# Fitting a nanobody to a DUF1840 protein

How do you grip a surface that mixes greasy side chains with charged ones? The DUF1840 domain-containing protein from Pseudomonadota poses this problem at a site where strands rich in methionine meet helices and loops bearing arginine, glutamine and aspartate. Covering the hydrophobic parts can favor binding, but polar groups buried along the way need new partners.

Target sequence: MMIVFRSEVGPDIMMFDEVAQHMMELMAKEKAGRGVVTVEQLPEAIARLKAAVAADRALHSESQSGDDGENQAPRVGTAQRALPLIELLEISLARQKPVLWGV

Starting nanobody (VHH): QVQLQESGGGLVQAGGSLRLSCAASGRTISTYSMGWFRQAPGKEREFVAAIDGDSGSTNYADSVKGRFTISRDNAKNTVYLQMNSLKPEDTAVYYCAATYTGVFNPGSGYWGQGTQVTVSS

The two are predicted to dock like this:
């Protein structure tokens, strides 16, 4: 199932259910097919997602001794998954609009 | 780095079938999650179907479940959308998309140019 995060003032961000639920958990939201980040909740949601991105990057900086040459596969981290949602939340905060999914 | 090209669209009568293809180049898509989206004039781009790169699990929009089937042929680096029991409401430009993050972002990412599907009554 795909989850679509929507705002009146930014592009839709679409995620697989598992990825979306992880984002919901990081934002301290119930992992559900319907929900909202209210305007009042946007600053904390943004801060939580940014903290998770920073923690993930710090945790994996010590494992970058991949000297196995040119065959390194791209690593999928929290930043690649969360940054589009962070941008939607930031635009929404600036314009004082909530972010919703499942509606 | 990934180029996607859709094909197989066209005009079909209601109740008919079409098979869309999405050929990828630049990188092997076997580790990517792949999706089909569609956009009718004046409407938002709508999720249709997706297949996960690692597990092969599939996901469908409720409006197409039971009628559409996504599949992948890694040897041909191609993903397909089999569309059966077509309805006029399925008329749209169909887009193929690729992600290795599990996030499809309409404003960025790897998207094809689209192929028109028109279902006449």
């Amino acid at each position: 199932m795909m989850i679509v995060f929507r705002s009146e003032v930014g592009p839709d961000i679409m995620m697989f259910d598992e990825v979306a639920q992880h984002m919901m958990e990081l934002m301290a939201k119930e992992k559900a097919g319907r929900g909202v980040v209210t305007v009042e909740q946007l600053p904390e949601a943004i801060a939580r997602l940014k903290a998770a991105v920073a923690a993930d990057r710090a945790l994996h900086s010590e494992s970058q001794s991949g000297d196995d040459g040119e065959n390194q596969a791209p690593r999928v981290g929290t930043a690649q998954r969360a940054l589009p949602l962070i941008e939607l939340l930031e635009i929404s905060l600036a314009r004082q609009k909530p972010v919703l999914w499942g509606v | 780095q990934v180029q996607l090209q859709e094909s197989g669209g066209g005009l079909v009568q209601a109740g008919g079938s079409l098979r869309l293809s999405c050929a990828a180049s630049g990188r092997t898509i076997s580790t990517y999650s792949m999706g089909w989206f569609r956009q009718a004039p004046g409407k938002e781009r709508e999720f249709v179907a997706a297949i996960d790169g690692d597990s092969g699990s599939t996901n469908y929009a409720d409006s197409v479940k039971g009628r559409f089937t996504i599949s992948r042929d890694n040897a041909k680096n191609t993903v397909y959308l089999q569309m059966n029991s077509l309805k006029p409401e399925d008329t749209a430009v169909y887009y193929c998309a690729a992600t290795y993050t599990g996030v499809f972002n309409p404003g960025s990412g790897y998207w094809g140019q689209g192929t028109q599907v028109t279902v006449s009554s």

All structures and binding changes here are computed from modelled interfaces, not measured. Numbering runs sequentially along each chain, without an antibody scheme. Every design mutates the template, the best nanobody so far, and is compared with it.

## CDR3 along the target's strand

Q: What does V103Y+F104V do? In CDR3, Val103 contacts target Met15 and Arg81. Phe104 lies against target Met2, Met14 and Phe16, and hydrogen-bonds backbone to backbone with Met14.

A: The design underperforms in silico and is dropped. The model cannot place it reliably. Tyrosine may crowd one spot while valine underfills the other, but their effects cannot be separated.

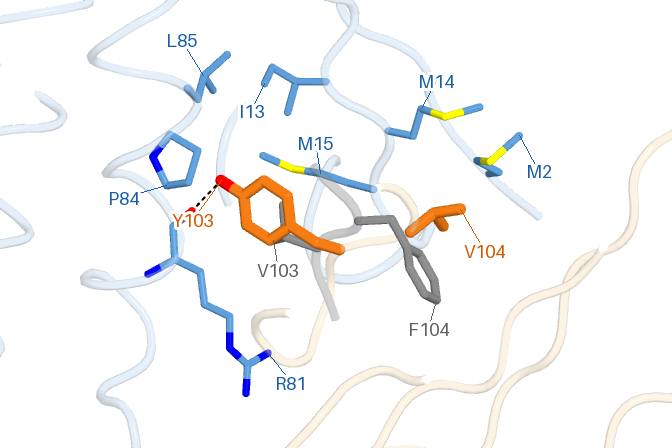
V103Y+F104V near target Met2, Met14, Met15 and Arg81, with old side chains gray, new ones orange and target residues blue. Each close-up shows one of several predicted models, with close polar atoms joined by dashes; the text counts only contacts that most of the models share.

Q: Gly102 shares a backbone hydrogen bond with target Phe16. How does G102M fare?

A: It performs on a par with the template in silico, so glycine stays. Methionine keeps the bond and adds contact with target Phe16 and Val19. There appears to be room here, though filling it this way brings no clear gain.

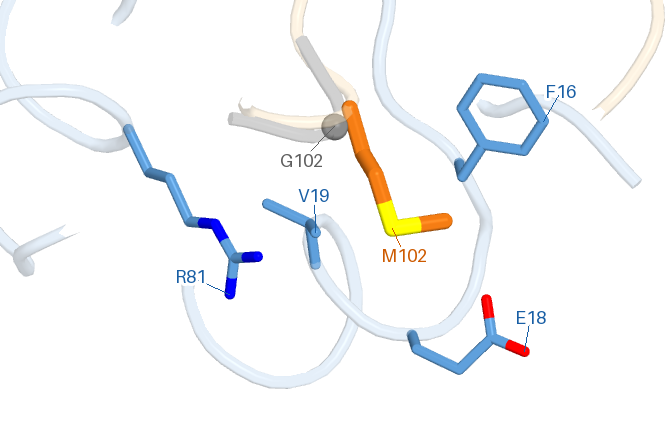
G102M beside target Phe16, Glu18, Val19 and Arg81.

Q: What about V103P, at the valine touching target Met15 and Arg81?

A: This design underperforms badly in silico, with no dependable binding geometry. Proline restricts the backbone and lacks an amide hydrogen, which could disrupt the pairing of neighboring residues with the target.

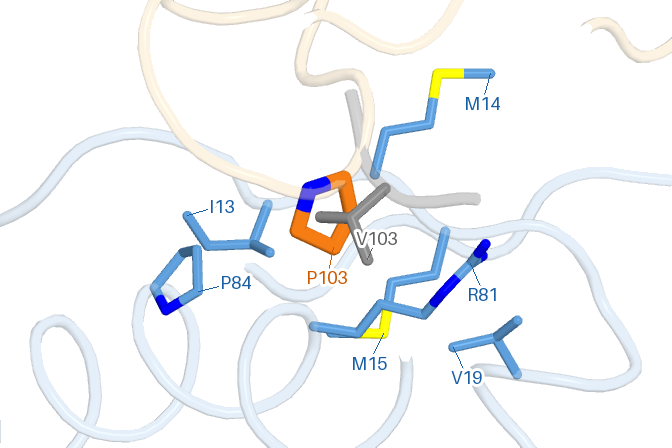
V103P among target Ile13, Met14, Met15 and Arg81.

Q: Pro106, further along CDR3, only grazes target Asp12. What happens with P106M?

A: It outperforms the template in silico and takes its place. Met106 rests against Asp12 and forms a backbone-to-backbone hydrogen bond with it. Binder Val103 gains target Pro84 and binder Asn105 gains target Ile13, although Gly102 loses its bond to Phe16. Removing proline frees an amide hydrogen, probably letting the pairing extend.

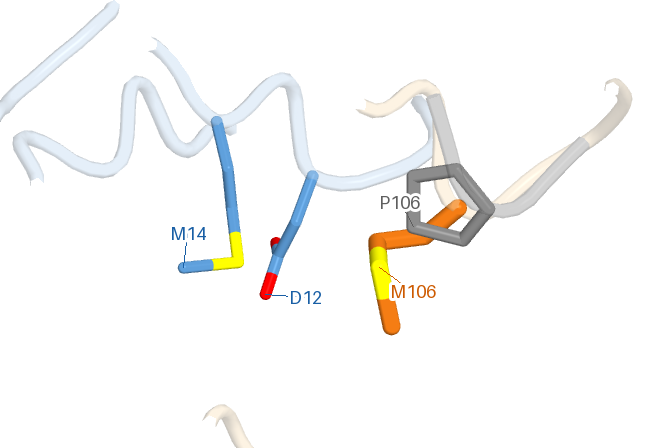
P106M with target Asp12 and Met14.

## CDR2 and the contact with the helices

Q: Asp52 in CDR2 leans on target Phe16. How does D52Y compare?

A: In silico, it underperforms, and aspartate stays. Tyrosine still touches Phe16, and binder Met106 picks up target Met14. The contacts do not explain the decline.

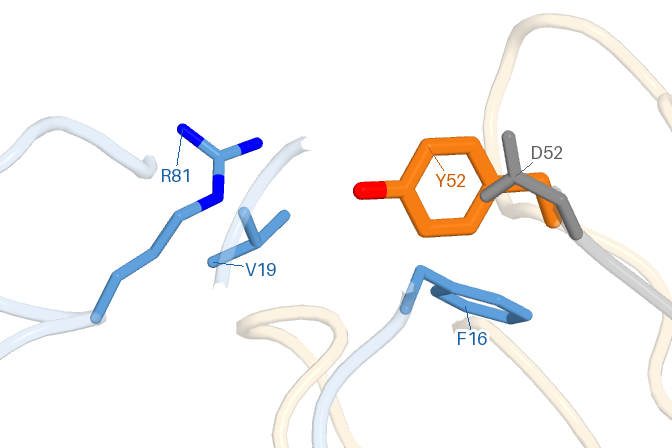
D52Y near target Phe16, Val19 and Arg81.

Q: Thr101 in CDR3 touches target Val76 and Gln80, while its backbone hydrogen-bonds to target Arg81. What does T101D change?

A: The mutant underperforms in silico and is set aside. Aspartate keeps those contacts but forms no salt bridge with Arg81. Elsewhere, binder Arg27, Tyr32 and Tyr100 gain contacts with target Gln72, Ala73 and Gln80 respectively, while binder Asn59 loses target Met2. Shielding an unpaired charge beside Val76 may be the larger cost.

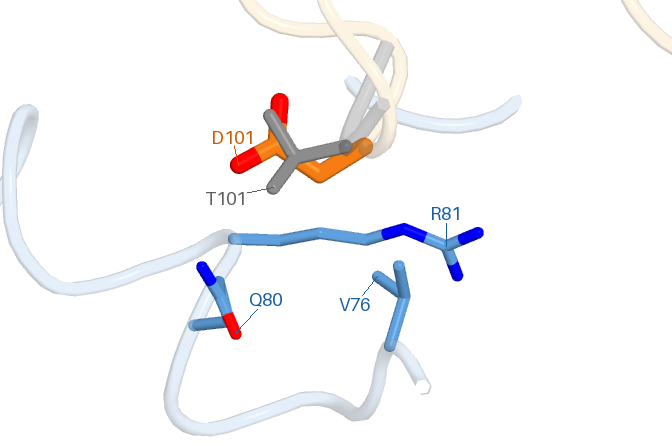
T101D with target Val76, Gln80 and Arg81.

Q: And T101I, replacing that same threonine against target Val76, Gln80 and Arg81?

A: Isoleucine outperforms threonine in silico, giving a new template. It preserves the backbone bond and existing contacts, and adds packing against target Arg81 and Pro84. With the aspartate result, this suggests a spot that prefers hydrocarbon. Even arginine offers a nonpolar stem to lie against.

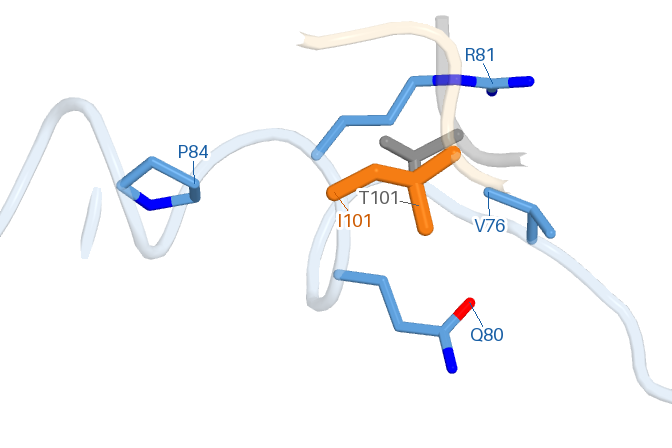
T101I with target Val76, Gln80, Arg81 and Pro84.

Q: In this template, Asp52 contacts target Phe16, and Gly102 just brushes target Met14, Met15 and Phe16. What comes of D52N+G102L?

A: The pair outperforms the template by a wide margin in silico, and both mutations carry forward. Leu102 restores the backbone bond with Phe16 and nestles against Phe16 and Val19, while Asn52 keeps its Phe16 contact. Binder Tyr100 gains target Pro74, and Met106 gains Met14. Better hydrophobic cover and one less charge beside the ring could both help; neither mutation is tested alone.

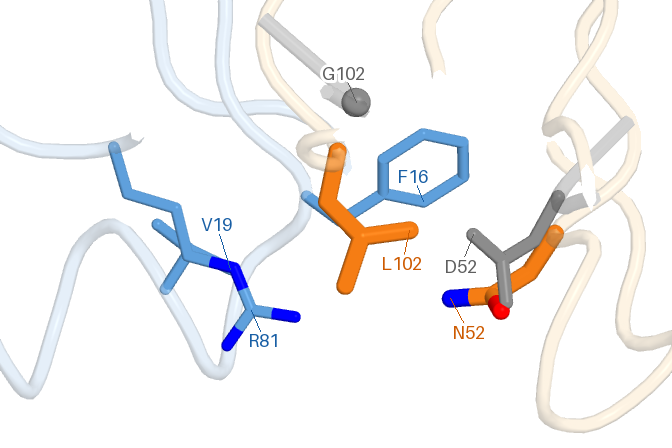
D52N+G102L around target Phe16, Val19 and Arg81.

## The flanks of the CDR3 contact

Q: Tyr100 rests on Pro74 and Val76 in a target loop. Where does Y100D land?

A: About level with the template in silico, which remains unchanged. Aspartate loses Pro74 and only skims Val76, suggesting that the ring's contacts add little to predicted binding.

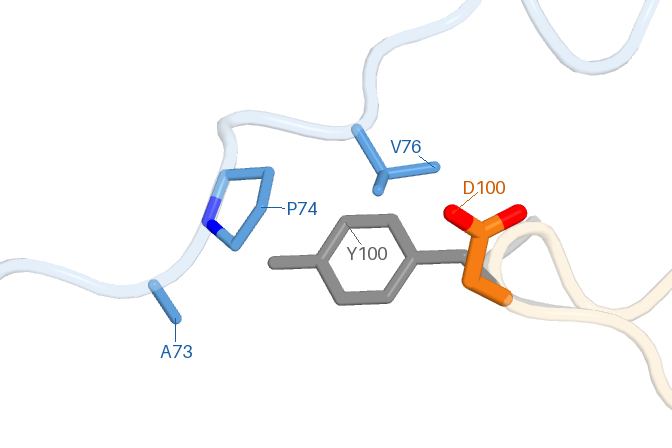
Y100D beside target Ala73, Pro74 and Val76.

Q: How does Y100W fare in place of the tyrosine on target Pro74 and Val76?

A: Tryptophan underperforms in silico and is not kept. It retains both contacts and also reaches target Arg75 and Gln80. Its bulk may fit awkwardly, but the contacts show no clear cause.

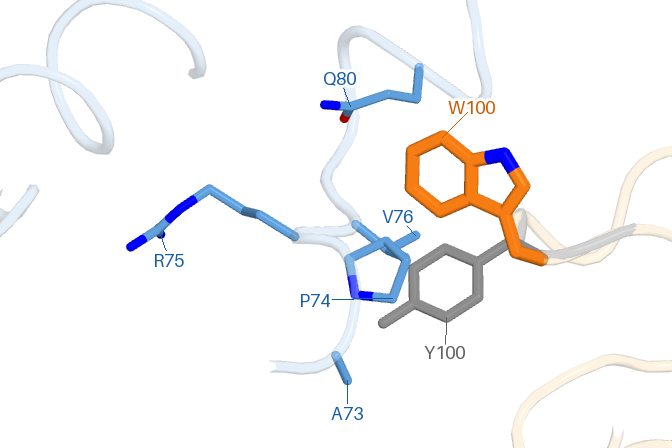
Y100W against target Pro74, Arg75, Val76 and Gln80.

Q: Met106 touches target Asp12 and Met14 and pairs its backbone with Asp12. What does M106G do?

A: It underperforms sharply in silico. Glycine makes no persistent contact with the target, even though it has an amide hydrogen. Methionine's side chain therefore probably helps hold the backbone bond in place, and glycine's flexibility may loosen it further.

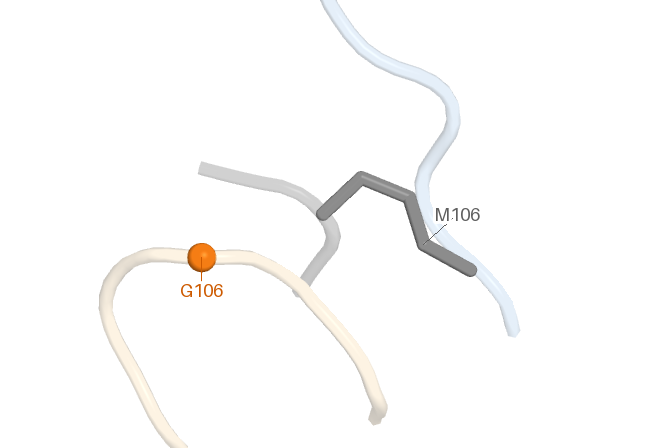
M106G, with the old binder overlaid on the new pose and no target residue close enough to draw.

## Around target Met15 and Phe16

Q: Ser33 in CDR1 contacts target Phe16. Phe104 touches target Met2 and Phe16 and pairs with the Met14 backbone. What follows from S33R+F104I?

A: The design heavily underperforms in silico, and its placement becomes uncertain. Arginine may be too large for the serine's space, or isoleucine a poor substitute for the flat ring. Either or both could be responsible.

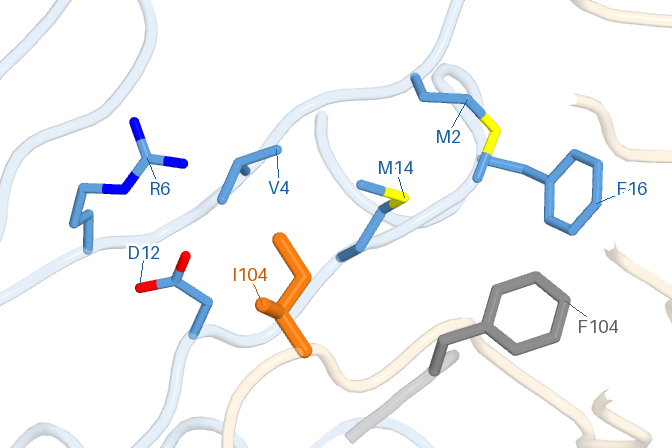
F104I near target Met2, Met14 and Phe16, with the variant overlaid on the earlier design's pose.

Q: Val103 now contacts target Met15, Arg81 and Pro84, and Asn105 touches target Ile13. What about V103F+N105M?

A: Together they underperform by a large margin in silico, and the model settles on no trustworthy complex. As with the earlier tyrosine, a ring at 103 may be too bulky, but both designs carry a second mutation.

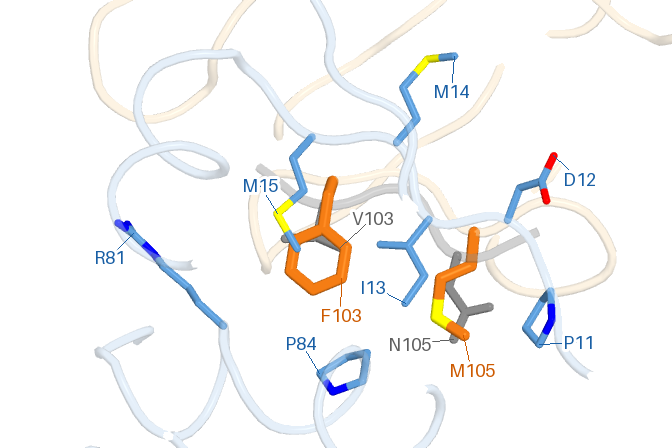
V103F+N105M near target Ile13, Met15, Arg81 and Pro84.

Q: What does S33V do to the serine's contact with target Phe16?

A: In silico, the design underperforms severely. Valine still touches Phe16, but binder Asn52 loses that ring and binder Asn59 loses its packing with target Met1 and Met2. The branched side chain may nudge CDR2 away from the target.

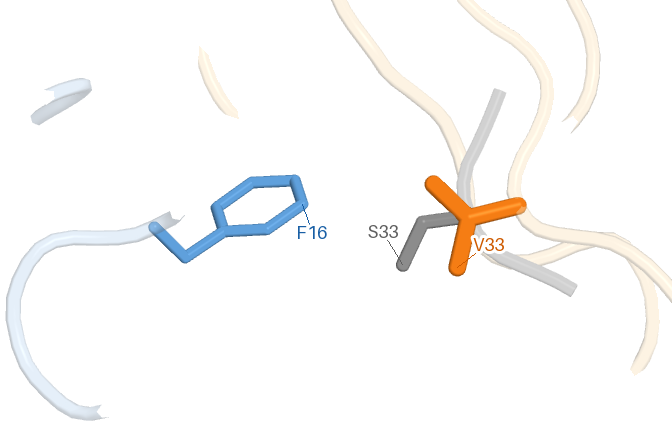
S33V beside target Phe16.

## The rim of the site and position 102

Q: How does Y100R compare with the tyrosine lying on target Pro74 and Val76?

A: The two are roughly tied in silico, and tyrosine stays. Arginine hydrogen-bonds to the backbone of target Ala73 and Pro74 and touches Ala73 and Val76. Since either charge is tolerated here, this position is probably fairly exposed.

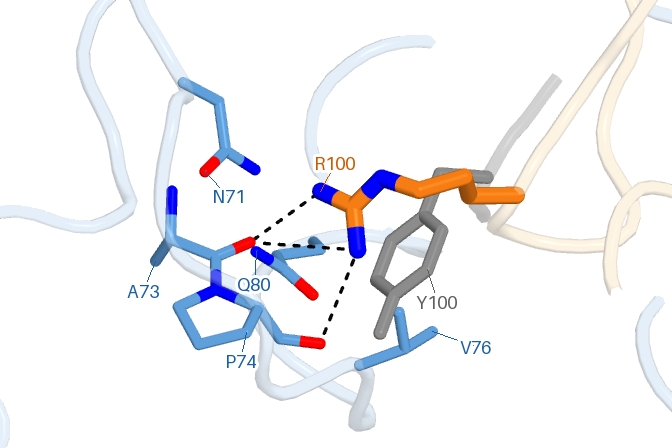
Y100R near target Ala73, Pro74, Val76 and Gln80.

Q: Asn59 in CDR2 touches target Met1 and Met2 and hydrogen-bonds to the Met1 backbone. Tyr100 contacts target Pro74 and Val76. What does N59L+Y100I bring?

A: It underperforms markedly in silico. Leu59 touches both methionines but lacks the hydrogen bond, Ile100 hardly reaches Val76, and framework Phe47 loses target Met14. Aspartate at 100 gave up similar contacts harmlessly, so the lost bond is a plausible cause, though it is not isolated.

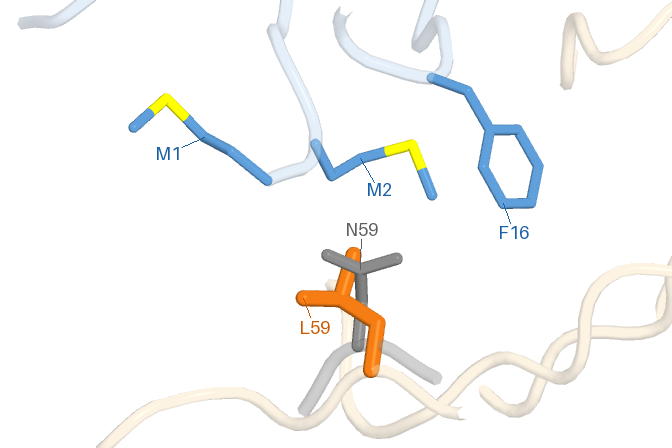
N59L with target Met1, Met2 and Phe16.

Q: Arg27 in CDR1 hydrogen-bonds to the backbone of target Gln72. Leu102 touches target Phe16 and Val19 and pairs with the Phe16 backbone. How does R27V+L102V fare?

A: This pair strongly underperforms the template in silico. Val27 has no lasting target contact. Val102 still touches Phe16 and Val19 but loses the backbone bond, and binder Ile101 stops packing against target Arg81. Either mutation could contribute.

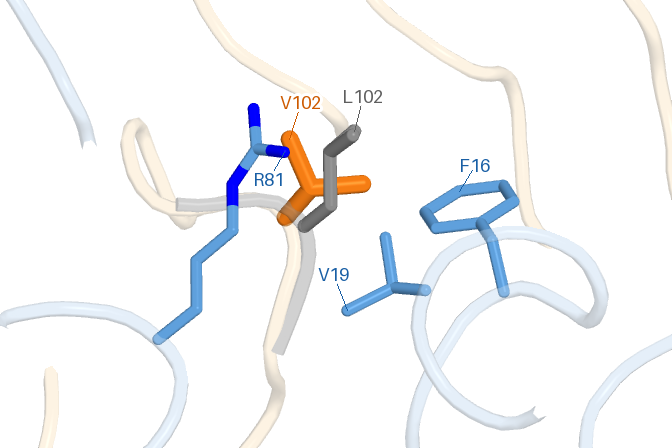
L102V near target Phe16, Val19 and Arg81.

Q: What does L102I do, swapping the leucine on target Phe16 and Val19 for its isomer?

A: The result underperforms steeply in silico. Isoleucine touches target Phe16, Val19 and Arg81, but the Phe16 backbone bond disappears. Binder Ile101 gains target Pro84 while losing both its bond and its packing with Arg81, which forms a salt bridge with binder Asp54. Branching next to the backbone probably disturbs the pairing: valine and isoleucine both lose the Phe16 bond, whereas methionine and leucine make it.

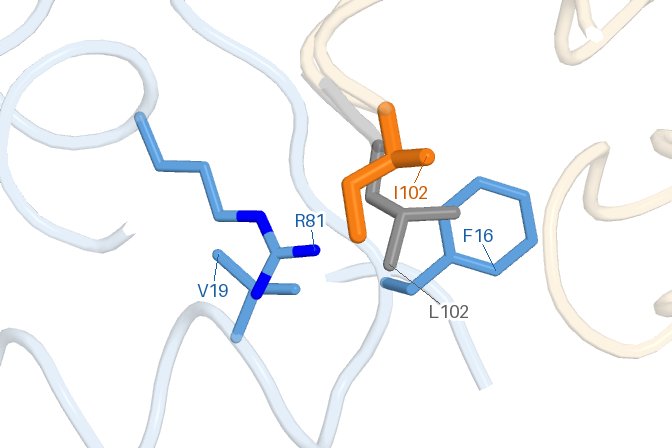
L102I near target Phe16, Val19 and Arg81.

## The whole interface

The best design carries D52N+T101I+G102L+P106M. It far outperforms the starting nanobody in silico, with a confidently predicted interface.

Final sequence: QVQLQESGGGLVQAGGSLRLSCAASGRTISTYSMGWFRQAPGKEREFVAAINGDSGSTNYADSVKGRFTISRDNAKNTVYLQMNSLKPEDTAVYYCAATYILVFNMGSGYWGQGTQVTVSS

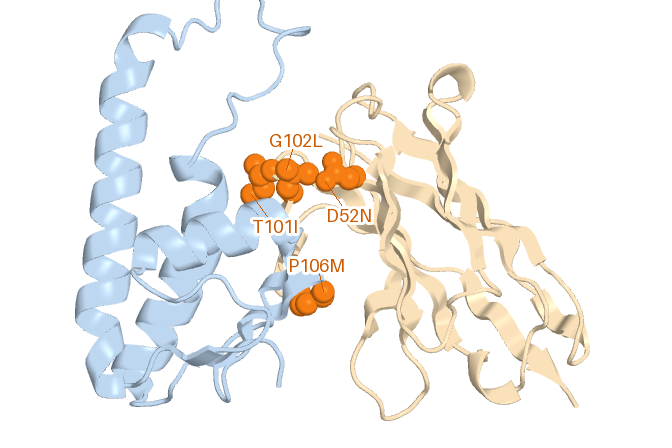
The final complex, with the target pale blue, the binder pale orange and side chains that differ from the start as orange spheres.

The predictions favor a CDR3 whose residues 102, 104 and 106 pair with the backbone of target Phe16, Met14 and Asp12, supported by hydrophobic side chains. Isoleucine suits 101, against target Val76, Gln80 and Arg81. Leucine suits 102, against Phe16 and Val19, and methionine suits 106. Val103 and Phe104 look worth keeping, although most evidence for them comes from paired mutations.

Around that core, the predictions favor a small Ser33 beside target Phe16. More tentatively, they favor a neutral Asn52 and an Asn59 that can bond to the target's Met1 backbone. Position 100 accepts tyrosine, aspartate or arginine about equally.

The choices to avoid, by these predictions, are valine at 33, tyrosine at 52, tryptophan at 100, aspartate at 101, branching next to the backbone at 102, proline at 103, and glycine or proline at 106. This target appears to want hydrophobic side chains shaped to leave the backbone pairing intact.